Client: The target is a DUF429 domain-containing protein from Gemmatimonadetes. The site mixes hydrophobic side chains with several arginines, so a binder has to cover oily surface while accommodating charge. How does a nanobody manage both?

Target sequence: MHDGRRFVAGIDGCKRGWVVVLLELDPDRNLADESWRVVPSFEYVLRLPEEPRFLGVDLPIGLPNVAVPGGRTCDREARRLLGRKRGSSVFAPPVRAVLSADSYTKALALNRASSRHAIGLSRQVYNLVPKLREVHDTMTPILQGRVREVHPELSFMTMNGDRPLAHSKRTAAGKAQRLALLEHHFCRLAEALDWVRSEPAGEDDVIDAYAAAWSAWRMARGRAHYIPEQLQMDSRGLRMGIWY

Starting nanobody: QVQLQESGGGLVQAGGSLRLSCAASGSDFIIIVAGWYRQAPGKEREFVAGISNNGQTFYADSVKGRFTISRDNAKNTVYLQMNSLKPEDTAVYYCAVEAAPSSGTWRSYADSYEYWGQGTQVTVSS

A model of the two together, with the target as the first chain:
């Protein structure tokens, strides 16, 4: 057994499952190795044989019952931190009732009916419902001690001296900025990008999973930040907050 | 390190009641979240009830209205009052806590760990 070794993980969804970036840490919490894989479901993420102490997951954990403008308190705070350029990367998740919807029309109606604001639901957010369902079928309050929400743009902001990145990850310049930041911390990024070419996942899924893993590494070193200031919980006792 | 001691399990007739206790011991810690989980033979462990450090309580749909979770912070003990028990409630019940050093804030939960009890059997006869 690897009693003297510790792992943390970064997790990002992809079309056919979840990209996992694993960081092996030495006893002083310095990076010893990097590895990666795609797993088919969140159940496999929770049962990784490496047993990561912290898993940084790029997906909302904890869902409100009532939709409000701007989403959860942590979503609004993340947008404030990211500013005008990057704040659009933070979406409001659906209300919990949406997880039972079997169509976009039903999901939209449930989200609108949850409050006086009649807040809708984009198709992009609806496309995350299968992943949100996987997570919320298995998450419990105790698991949040190790399975923690991250947002890669907050991770990159922190790598960049607390300054949000100037360019969108969808542009060549934005991708180059993110790769350059990751290259300061990681030695095997190019190998991971080569590996993903043969997987049911994209390069941005690997880049986001690496950013999430970096924030999980900060958790292991006791340096991660958490928003919002005041703790918020959903109706199942899940903390609604973002680590970075 | 935190150690958990569960008690209160046993055999009870359907419609009866049991109270489970989970005493947490150790040096200089706070409980961030506590909960009860159960596992019936051949089934996966499932969430039953939880209580946060601010006293907010949470229940699985299958036990809502019948079970009540509470905690005594002075004793570092978590309770599960189980009323109107059904044969379907038969399982091994596990206490679990997320605990952190007492000097930490909720923002310092990076030093938290999850701790599990050994489990206590609850058997509900018809």
């Amino acid at each position: 057994m690897h009693d003297g070794r510790r792992f943390v993980a970064g997790i990002d969804g992809c079309k056919r499952g979840w990209v996992v970036v694993l960081l092996e840490l030495d006893p002083d919490r310095n990076l010893a190795d990097e590895s990666w894989r795609v797993v088919p479901s969140f159940e496999y993420v929770l049962r990784l044989p490496e047993e990561p102490r912290f898993l940084g997951v790029d997906l909302p954990i904890g869902l409100p019952n009532v939709a409000v403008p701007g989403g959860r308190t942590c979503d609004r705070e993340a947008r404030r931190l990211l500013g005008r350029k990057r704040g659009s990367s933070v979406f409001a998740p659906p209300v919990r009732a949406v997880l039972s919807a079997d169509s976009y029309t039903k999901a939209l109606a449930l989200n609108r009916a949850s409050s006086r604001h009649a807040i809708g639901l984009s198709r992009q957010v609806y496309n995350l419902v299968p992943k949100l369902r996987e997570v919320h079928d298995t998450m419990t309050p105790i698991l949040q001690g190790r399975v923690r929400e991250v947002h890669p743009e907050l991770s990159f902001m922190t790598m960049n001296g607390d300054r949000p990145l100037a360019h969108s990850k969808r542009t060549a310049a934005g991708k180059a900025q993110r790769l350059a930041l990751l290259e300061h911390h990681f030695c095997r990024l190019a190998e991971a990008l080569d590996w993903v070419r043969s997987e049911p996942a994209g390069e941005d899924d690997v880049i986001d999973a690496y950013a999430a893993a970096w924030s999980a590494w900060r958790m292991a070193r006791g340096r991660a930040h958490y928003i919002p200031e005041q703790l918020q919980m959903d109706s199942r006792g899940l903390r609604m907050g973002i680590w970075y | 390190q935190v150690q958990l001691q569960e008690s209160g399990g046993g055999l009870v007739q359907a419609g009866g009641s049991l109270r489970l206790s989970c005493a947490a011991s150790g040096s200089d810690f706070i409980i961030i979240v506590a909960g009860w989980y159960r596992q019936a033979p051949g089934k996966e462990r499932e969430f039953v009830a939880g209580i946060s450090n601010n006293g907010q309580t949470f229940y699985a749909d299958s036990v809502k209205g019948r079970f009540t979770i509470s905690r005594d912070n002075a004793k570092n003990t978590v309770y599960l009052q189980m009323n109107s028990l059904k044969p379907e409630d038969t399982a091994v019940y596990y206490c679990a806590v997320e605990a952190a050093p007492s000097s930490g804030t909720w923002r310092s939960y990076a030093d938290s760990y999850e701790y599990w009890g050994q489990g206590t059997q609850v058997t509900v006869s018809s």

Consultant: We can follow it round by round, comparing each mutation with the current lead and numbering residues sequentially along each chain, without an antibody scheme. The structures are computed, as is every verdict on whether binding rises, falls or holds.

Client: Take Ser112→Ala in CDR3. The serine hydrogen-bonds to target Arg148, and through its backbone to target Arg53.

Consultant: That is a far poorer predicted binder, with no reliable pose. Alanine lacks the hydroxyl, which suggests that the bond to Arg148 helps anchor the loop.

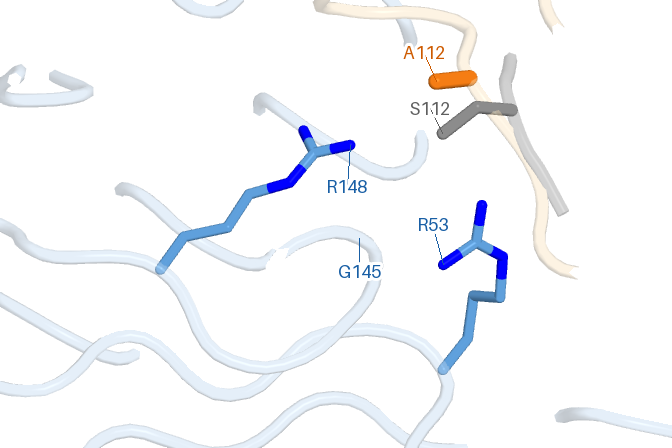
Ser112→Ala near Arg53, Gly145 and Arg148, with the old side chain gray, the new one orange and target residues blue. Throughout, dashed lines are the polar contacts of just the one model drawn; only those that persist from model to model count as bonds in the text.

Client: What about Asp111→Trp next door? The aspartate only grazes target Arg53.

Consultant: Predicted binding is about the same, so we keep the starting design. Tryptophan reaches target Gly222, but that contact apparently adds little.

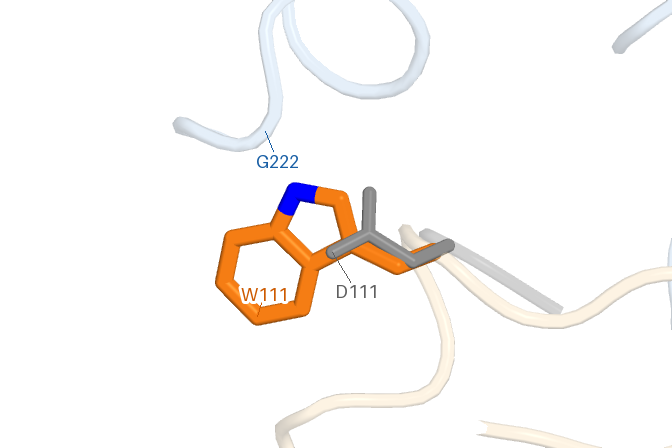
Asp111→Trp beside target Gly222.

Client: In CDR2, Phe58 lies against target Met233, Arg236 and Gly237. How does Phe58→Trp fare?

Consultant: It gives a poorer predicted binder whose placement is uncertain. The larger ring may fit this target loop badly.

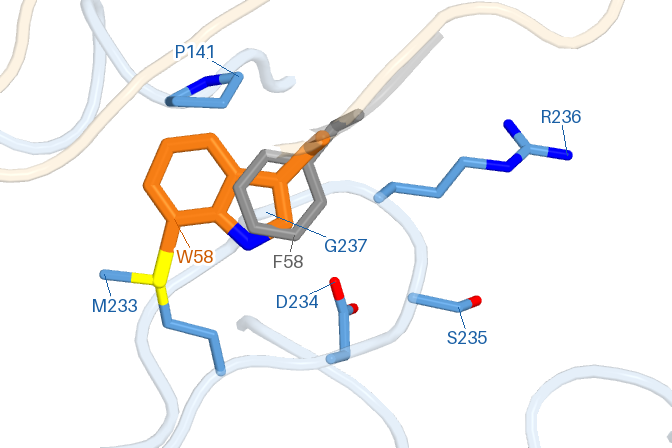
Phe58→Trp with target Pro141 and Met233 through Gly237.

Client: And Asn53→Glu, also in CDR2, where the asparagine brushes target Leu231?

Consultant: The variant is a poorer predicted binder and finds no convincing pose. A charge beside leucine could be unwelcome, though so faint a contact explains little.

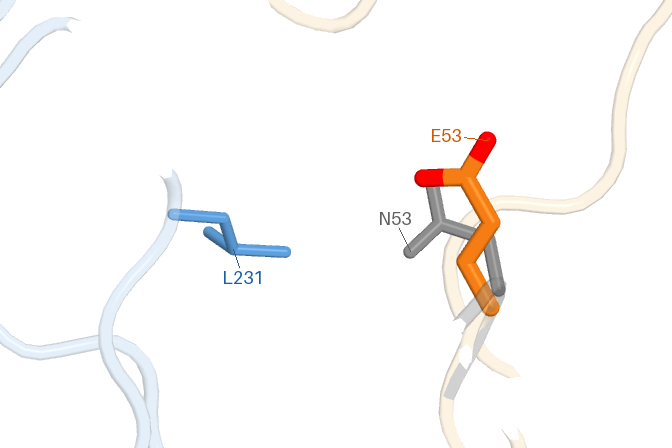
Asn53→Glu near target Leu231.

Client: Glu98 in CDR3 touches target Gly145 and forms a salt bridge with target Arg239. What does Glu98→Asp do?

Consultant: It makes a poorer predicted binder, with no dependable geometry. Aspartate keeps the charge but is one carbon shorter, so reach probably matters.

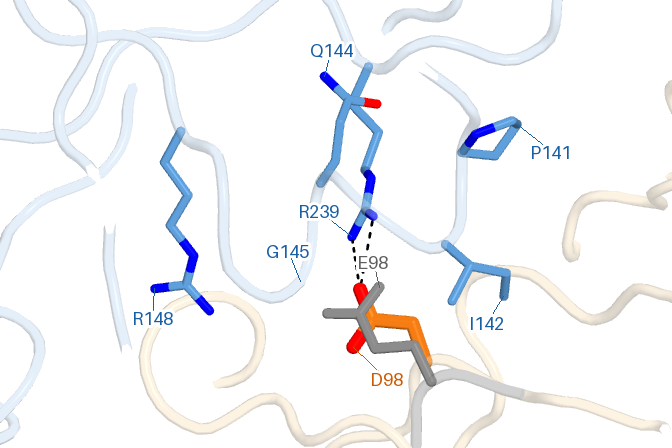
Glu98→Asp among target residues including Gly145, Arg148 and Arg239.

Client: Consider Trp106→Gly in CDR3. The ring rests against target Tyr226 and Glu229.

Consultant: The result is a poorer predicted binder that cannot be placed reliably. Glycine removes the side chain and adds flexibility, which may leave the loop too loose.

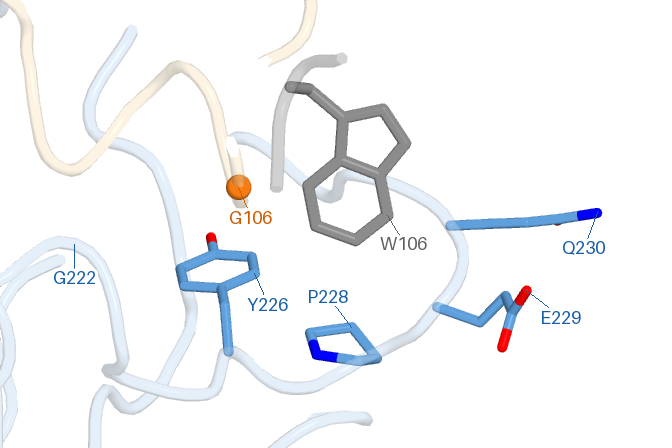
Trp106→Gly near target Tyr226 and Glu229, with the variant laid onto the earlier design's pose.

Client: How about Tyr109→Trp in the same loop? The tyrosine contacts target Trp243, and its backbone hydrogen-bonds to target Arg148.

Consultant: This is a better predicted binder and becomes the current lead. Tryptophan touches both Tyr226 and Trp243 on the target, so its broader ring plausibly suits that aromatic patch. Binder Ala110 takes over the backbone bond to Arg148 and also meets Trp243. Meanwhile, binder Phe47 loses target Thr140, and binder Arg107 loses its salt bridge with target Glu229.

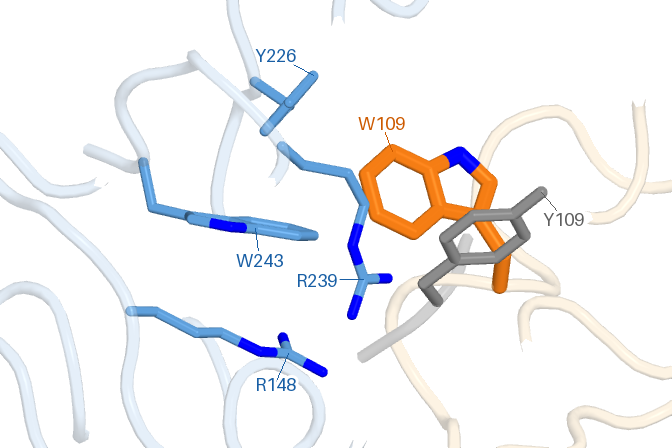
Tyr109→Trp with target Arg148, Tyr226, Arg239 and Trp243.

Client: On that lead, what of Ser112→Val? The serine still bonds to target Arg53 and Arg148.

Consultant: Valine yields a far poorer predicted binder, without a trustworthy pose. Both nonpolar replacements, one small and one branched, point to a need for the hydroxyl.

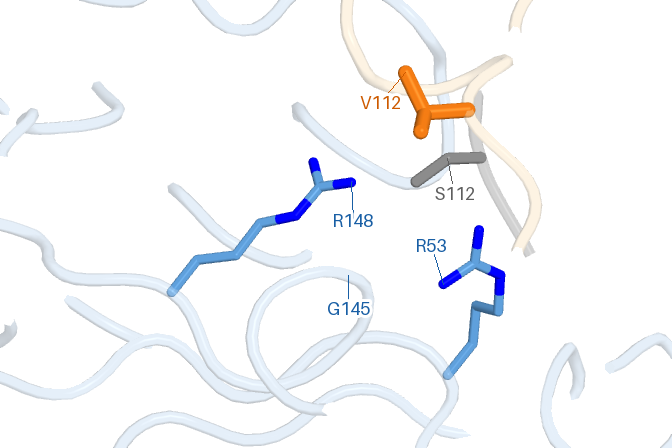
Ser112→Val near target Arg53, Gly145 and Arg148.

Client: And Phe58→Trp in this background, where the phenylalanine touches target Met233, Ser235, Arg236 and Gly237?

Consultant: Here it is a far poorer predicted binder. The ring gains target Pro141 but loses Ser235. Binder Tyr37 switches its hydrogen bond from the backbone of target Ile142 to Thr140, and the Arg107 salt bridge returns. Binder Ala110 leaves target Trp243 and hands the Arg148 bond back to Trp109. The extra bulk seems to shift the whole interface unfavorably.

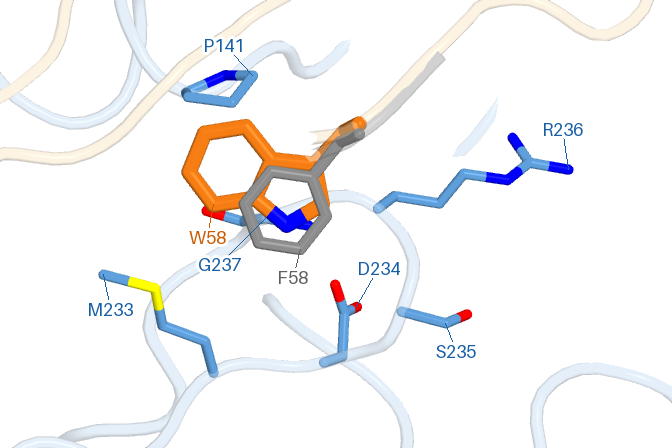
Phe58→Trp with target Pro141 and the loop from Met233 to Gly237.

Client: Tyr113 in CDR3 leans on target Arg53. What happens with Tyr113→Pro?

Consultant: We get a far poorer predicted binder with no settled pose. Proline restricts the backbone and removes its amide hydrogen, possibly distorting the loop beside Ser112.

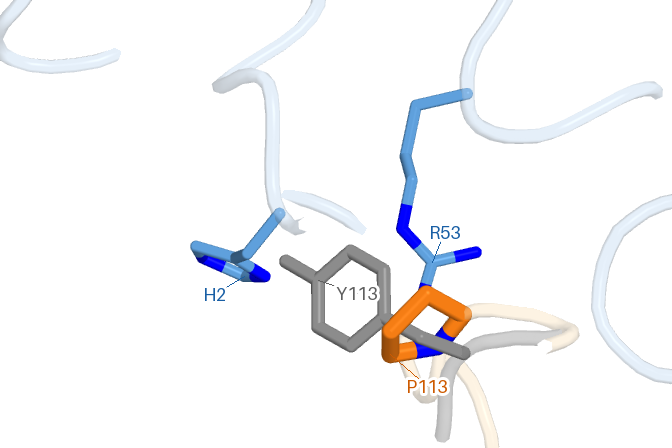
Tyr113→Pro near target His2 and Arg53, with the variant laid onto the earlier design's pose.

Client: And Tyr113→Asn, replacing that same ring against Arg53?

Consultant: Asparagine makes a better predicted binder, and we carry it forward with Trp109. It hardly reaches Arg53, while binder Phe47 regains target Thr140 and binder Ala110 loses its bond to target Arg148. The ring appears dispensable provided the backbone is unconstrained, but the contacts don't clearly explain the gain.

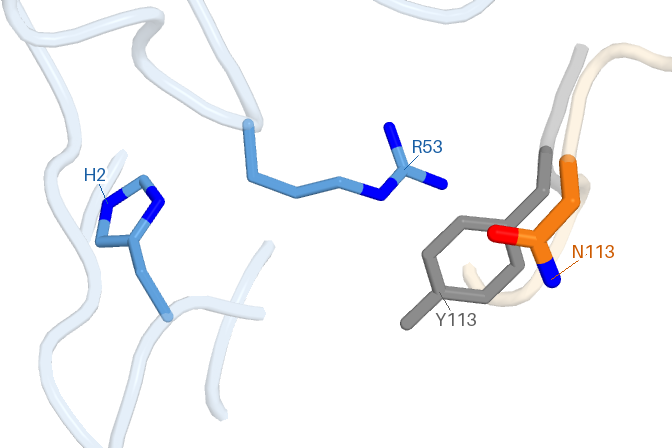
Tyr113→Asn near target His2 and Arg53.

Client: In CDR2, Ser52 sits against target Met233. What does Ser52→Thr change?

Consultant: It leaves a far poorer predicted binder. Threonine still touches Met233, but binder Phe58 no longer does. The added methyl may crowd the ring away from the methionine.

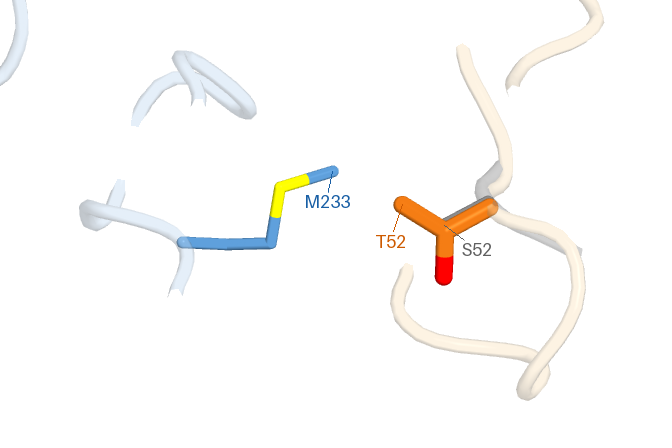
Ser52→Thr beside target Met233.

Client: What about Phe58→His, at the ring covering target Met233 and Ser235 through Gly237?

Consultant: That too is a far poorer predicted binder, and its pose is unresolved. Histidine is smaller and more polar. Taken with tryptophan, it suggests that the loop favors phenylalanine's size and hydrophobicity.

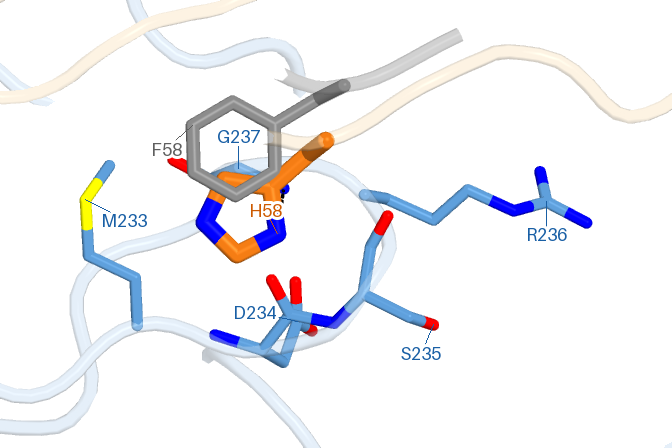
Phe58→His with target Met233 through Gly237.

Client: In the current lead, Trp106 has no consistent contact with the target. How does Trp106→Pro compare?

Consultant: It is an equally good predicted binder, or nearly so, and the lead stands. Proline touches target Tyr226. Its rigidity may hold the loop where glycine cannot, although those mutations are made in different leads.

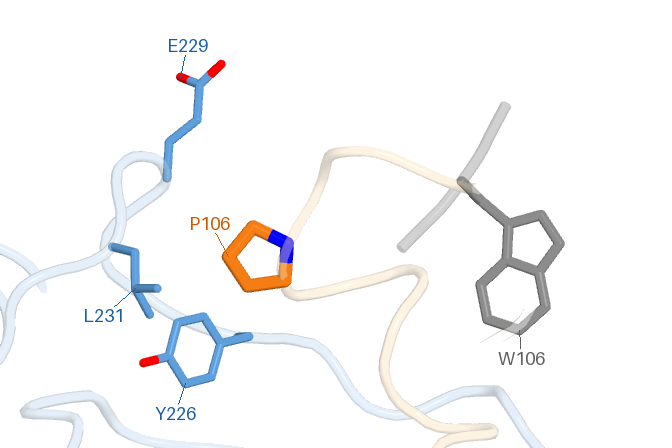
Trp106→Pro near target Tyr226, Glu229 and Leu231, with the old binder laid onto the new pose.

Client: Its neighbor Arg107 also lacks a persistent partner on the target. What about Arg107→Ile?

Consultant: A far poorer predicted binder results. Isoleucine finds no lasting partner either, and binder Phe47, Phe58 and Trp109 lose target Thr140, Ser235 and Leu231, respectively. The effect seems indirect, perhaps through loop shape, since local contacts don't account for it.

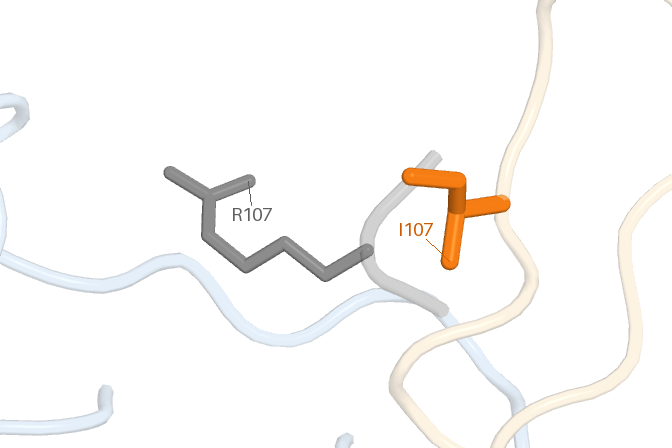
Arg107→Ile, with the old binder laid onto the new pose and no target residue close enough to draw.

Client: In CDR1, Val33 meets target Pro141. What comes of Val33→Ile?

Consultant: It produces a better predicted binder, and Ile33 joins Trp109 and Asn113 in the current lead. Isoleucine keeps the Pro141 contact, and binder Asp61 gains a salt bridge with target Arg236. The extra carbon may fill the space better and adjust how the nanobody sits.

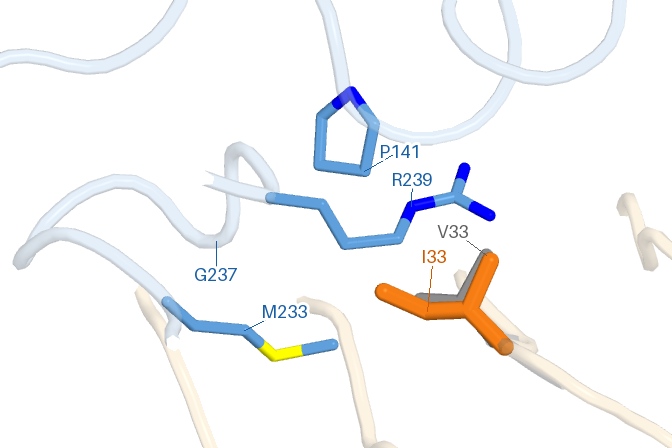
Val33→Ile with target Pro141, Met233, Gly237 and Arg239.

Client: And Ala110→His in CDR3? The alanine skims target Phe54, Arg148, Met219, Gly222 and Trp243.

Consultant: Predicted binding is essentially unchanged, so alanine stays. Histidine lies against Trp243, suggesting there is room for a ring but little reward.

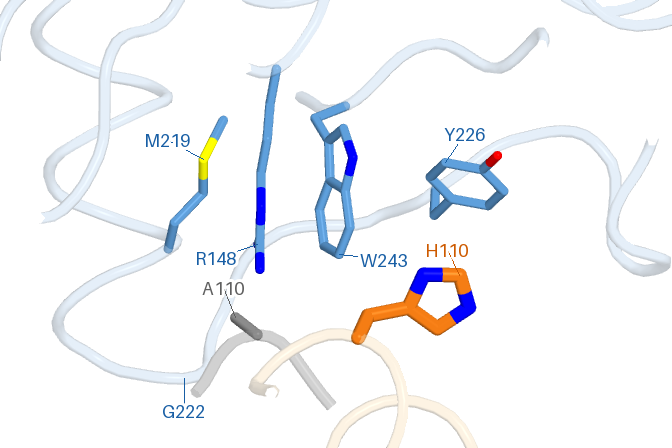
Ala110→His among target Arg148, Met219, Gly222, Tyr226 and Trp243.

Client: Which design comes out best overall?

Consultant: The one combining Val33→Ile, Tyr109→Trp and Tyr113→Asn. It is a far better predicted binder than the start, with moderate confidence in the modelled interface.

Final nanobody: QVQLQESGGGLVQAGGSLRLSCAASGSDFIIIIAGWYRQAPGKEREFVAGISNNGQTFYADSVKGRFTISRDNAKNTVYLQMNSLKPEDTAVYYCAVEAAPSSGTWRSWADSNEYWGQGTQVTVSS

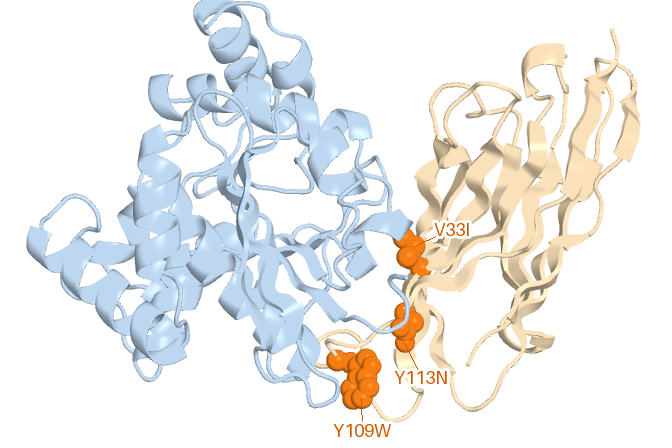
The final complex, with the target pale blue, the binder pale orange and side chains that differ from the start as orange spheres.

Client: So what does this target want from a binder?

Consultant: The predictions favor hydrophobic cover for target Thr140, Pro141 and Ile142. Binder Ile33 and Phe47 meet the proline, while Tyr37, Ala96 and Trp116 surround the isoleucine, though only position 33 is varied here. At target Met233, they favor Phe58 with a small Ser52 beside it.

Acidic side chains answer the arginines. Binder Glu98 pairs with target Arg239 and seems to need its full length. Glu44, Asp61 and Glu114, all untested, pair with target Arg47, Arg236 and Arg146, respectively.

In CDR3, the predictions favor Ser112, Trp109, Arg107 and Asn113, although the final model no longer shows the serine's bond to Arg148 or a clear Trp109 contact. Positions 110 and 111 tolerate the larger residues tried. They disfavor nonpolar replacements at 112, glycine at 106, isoleucine at 107, proline at 113, glutamate at 53, extra bulk at 52, and a larger or more polar ring at 58.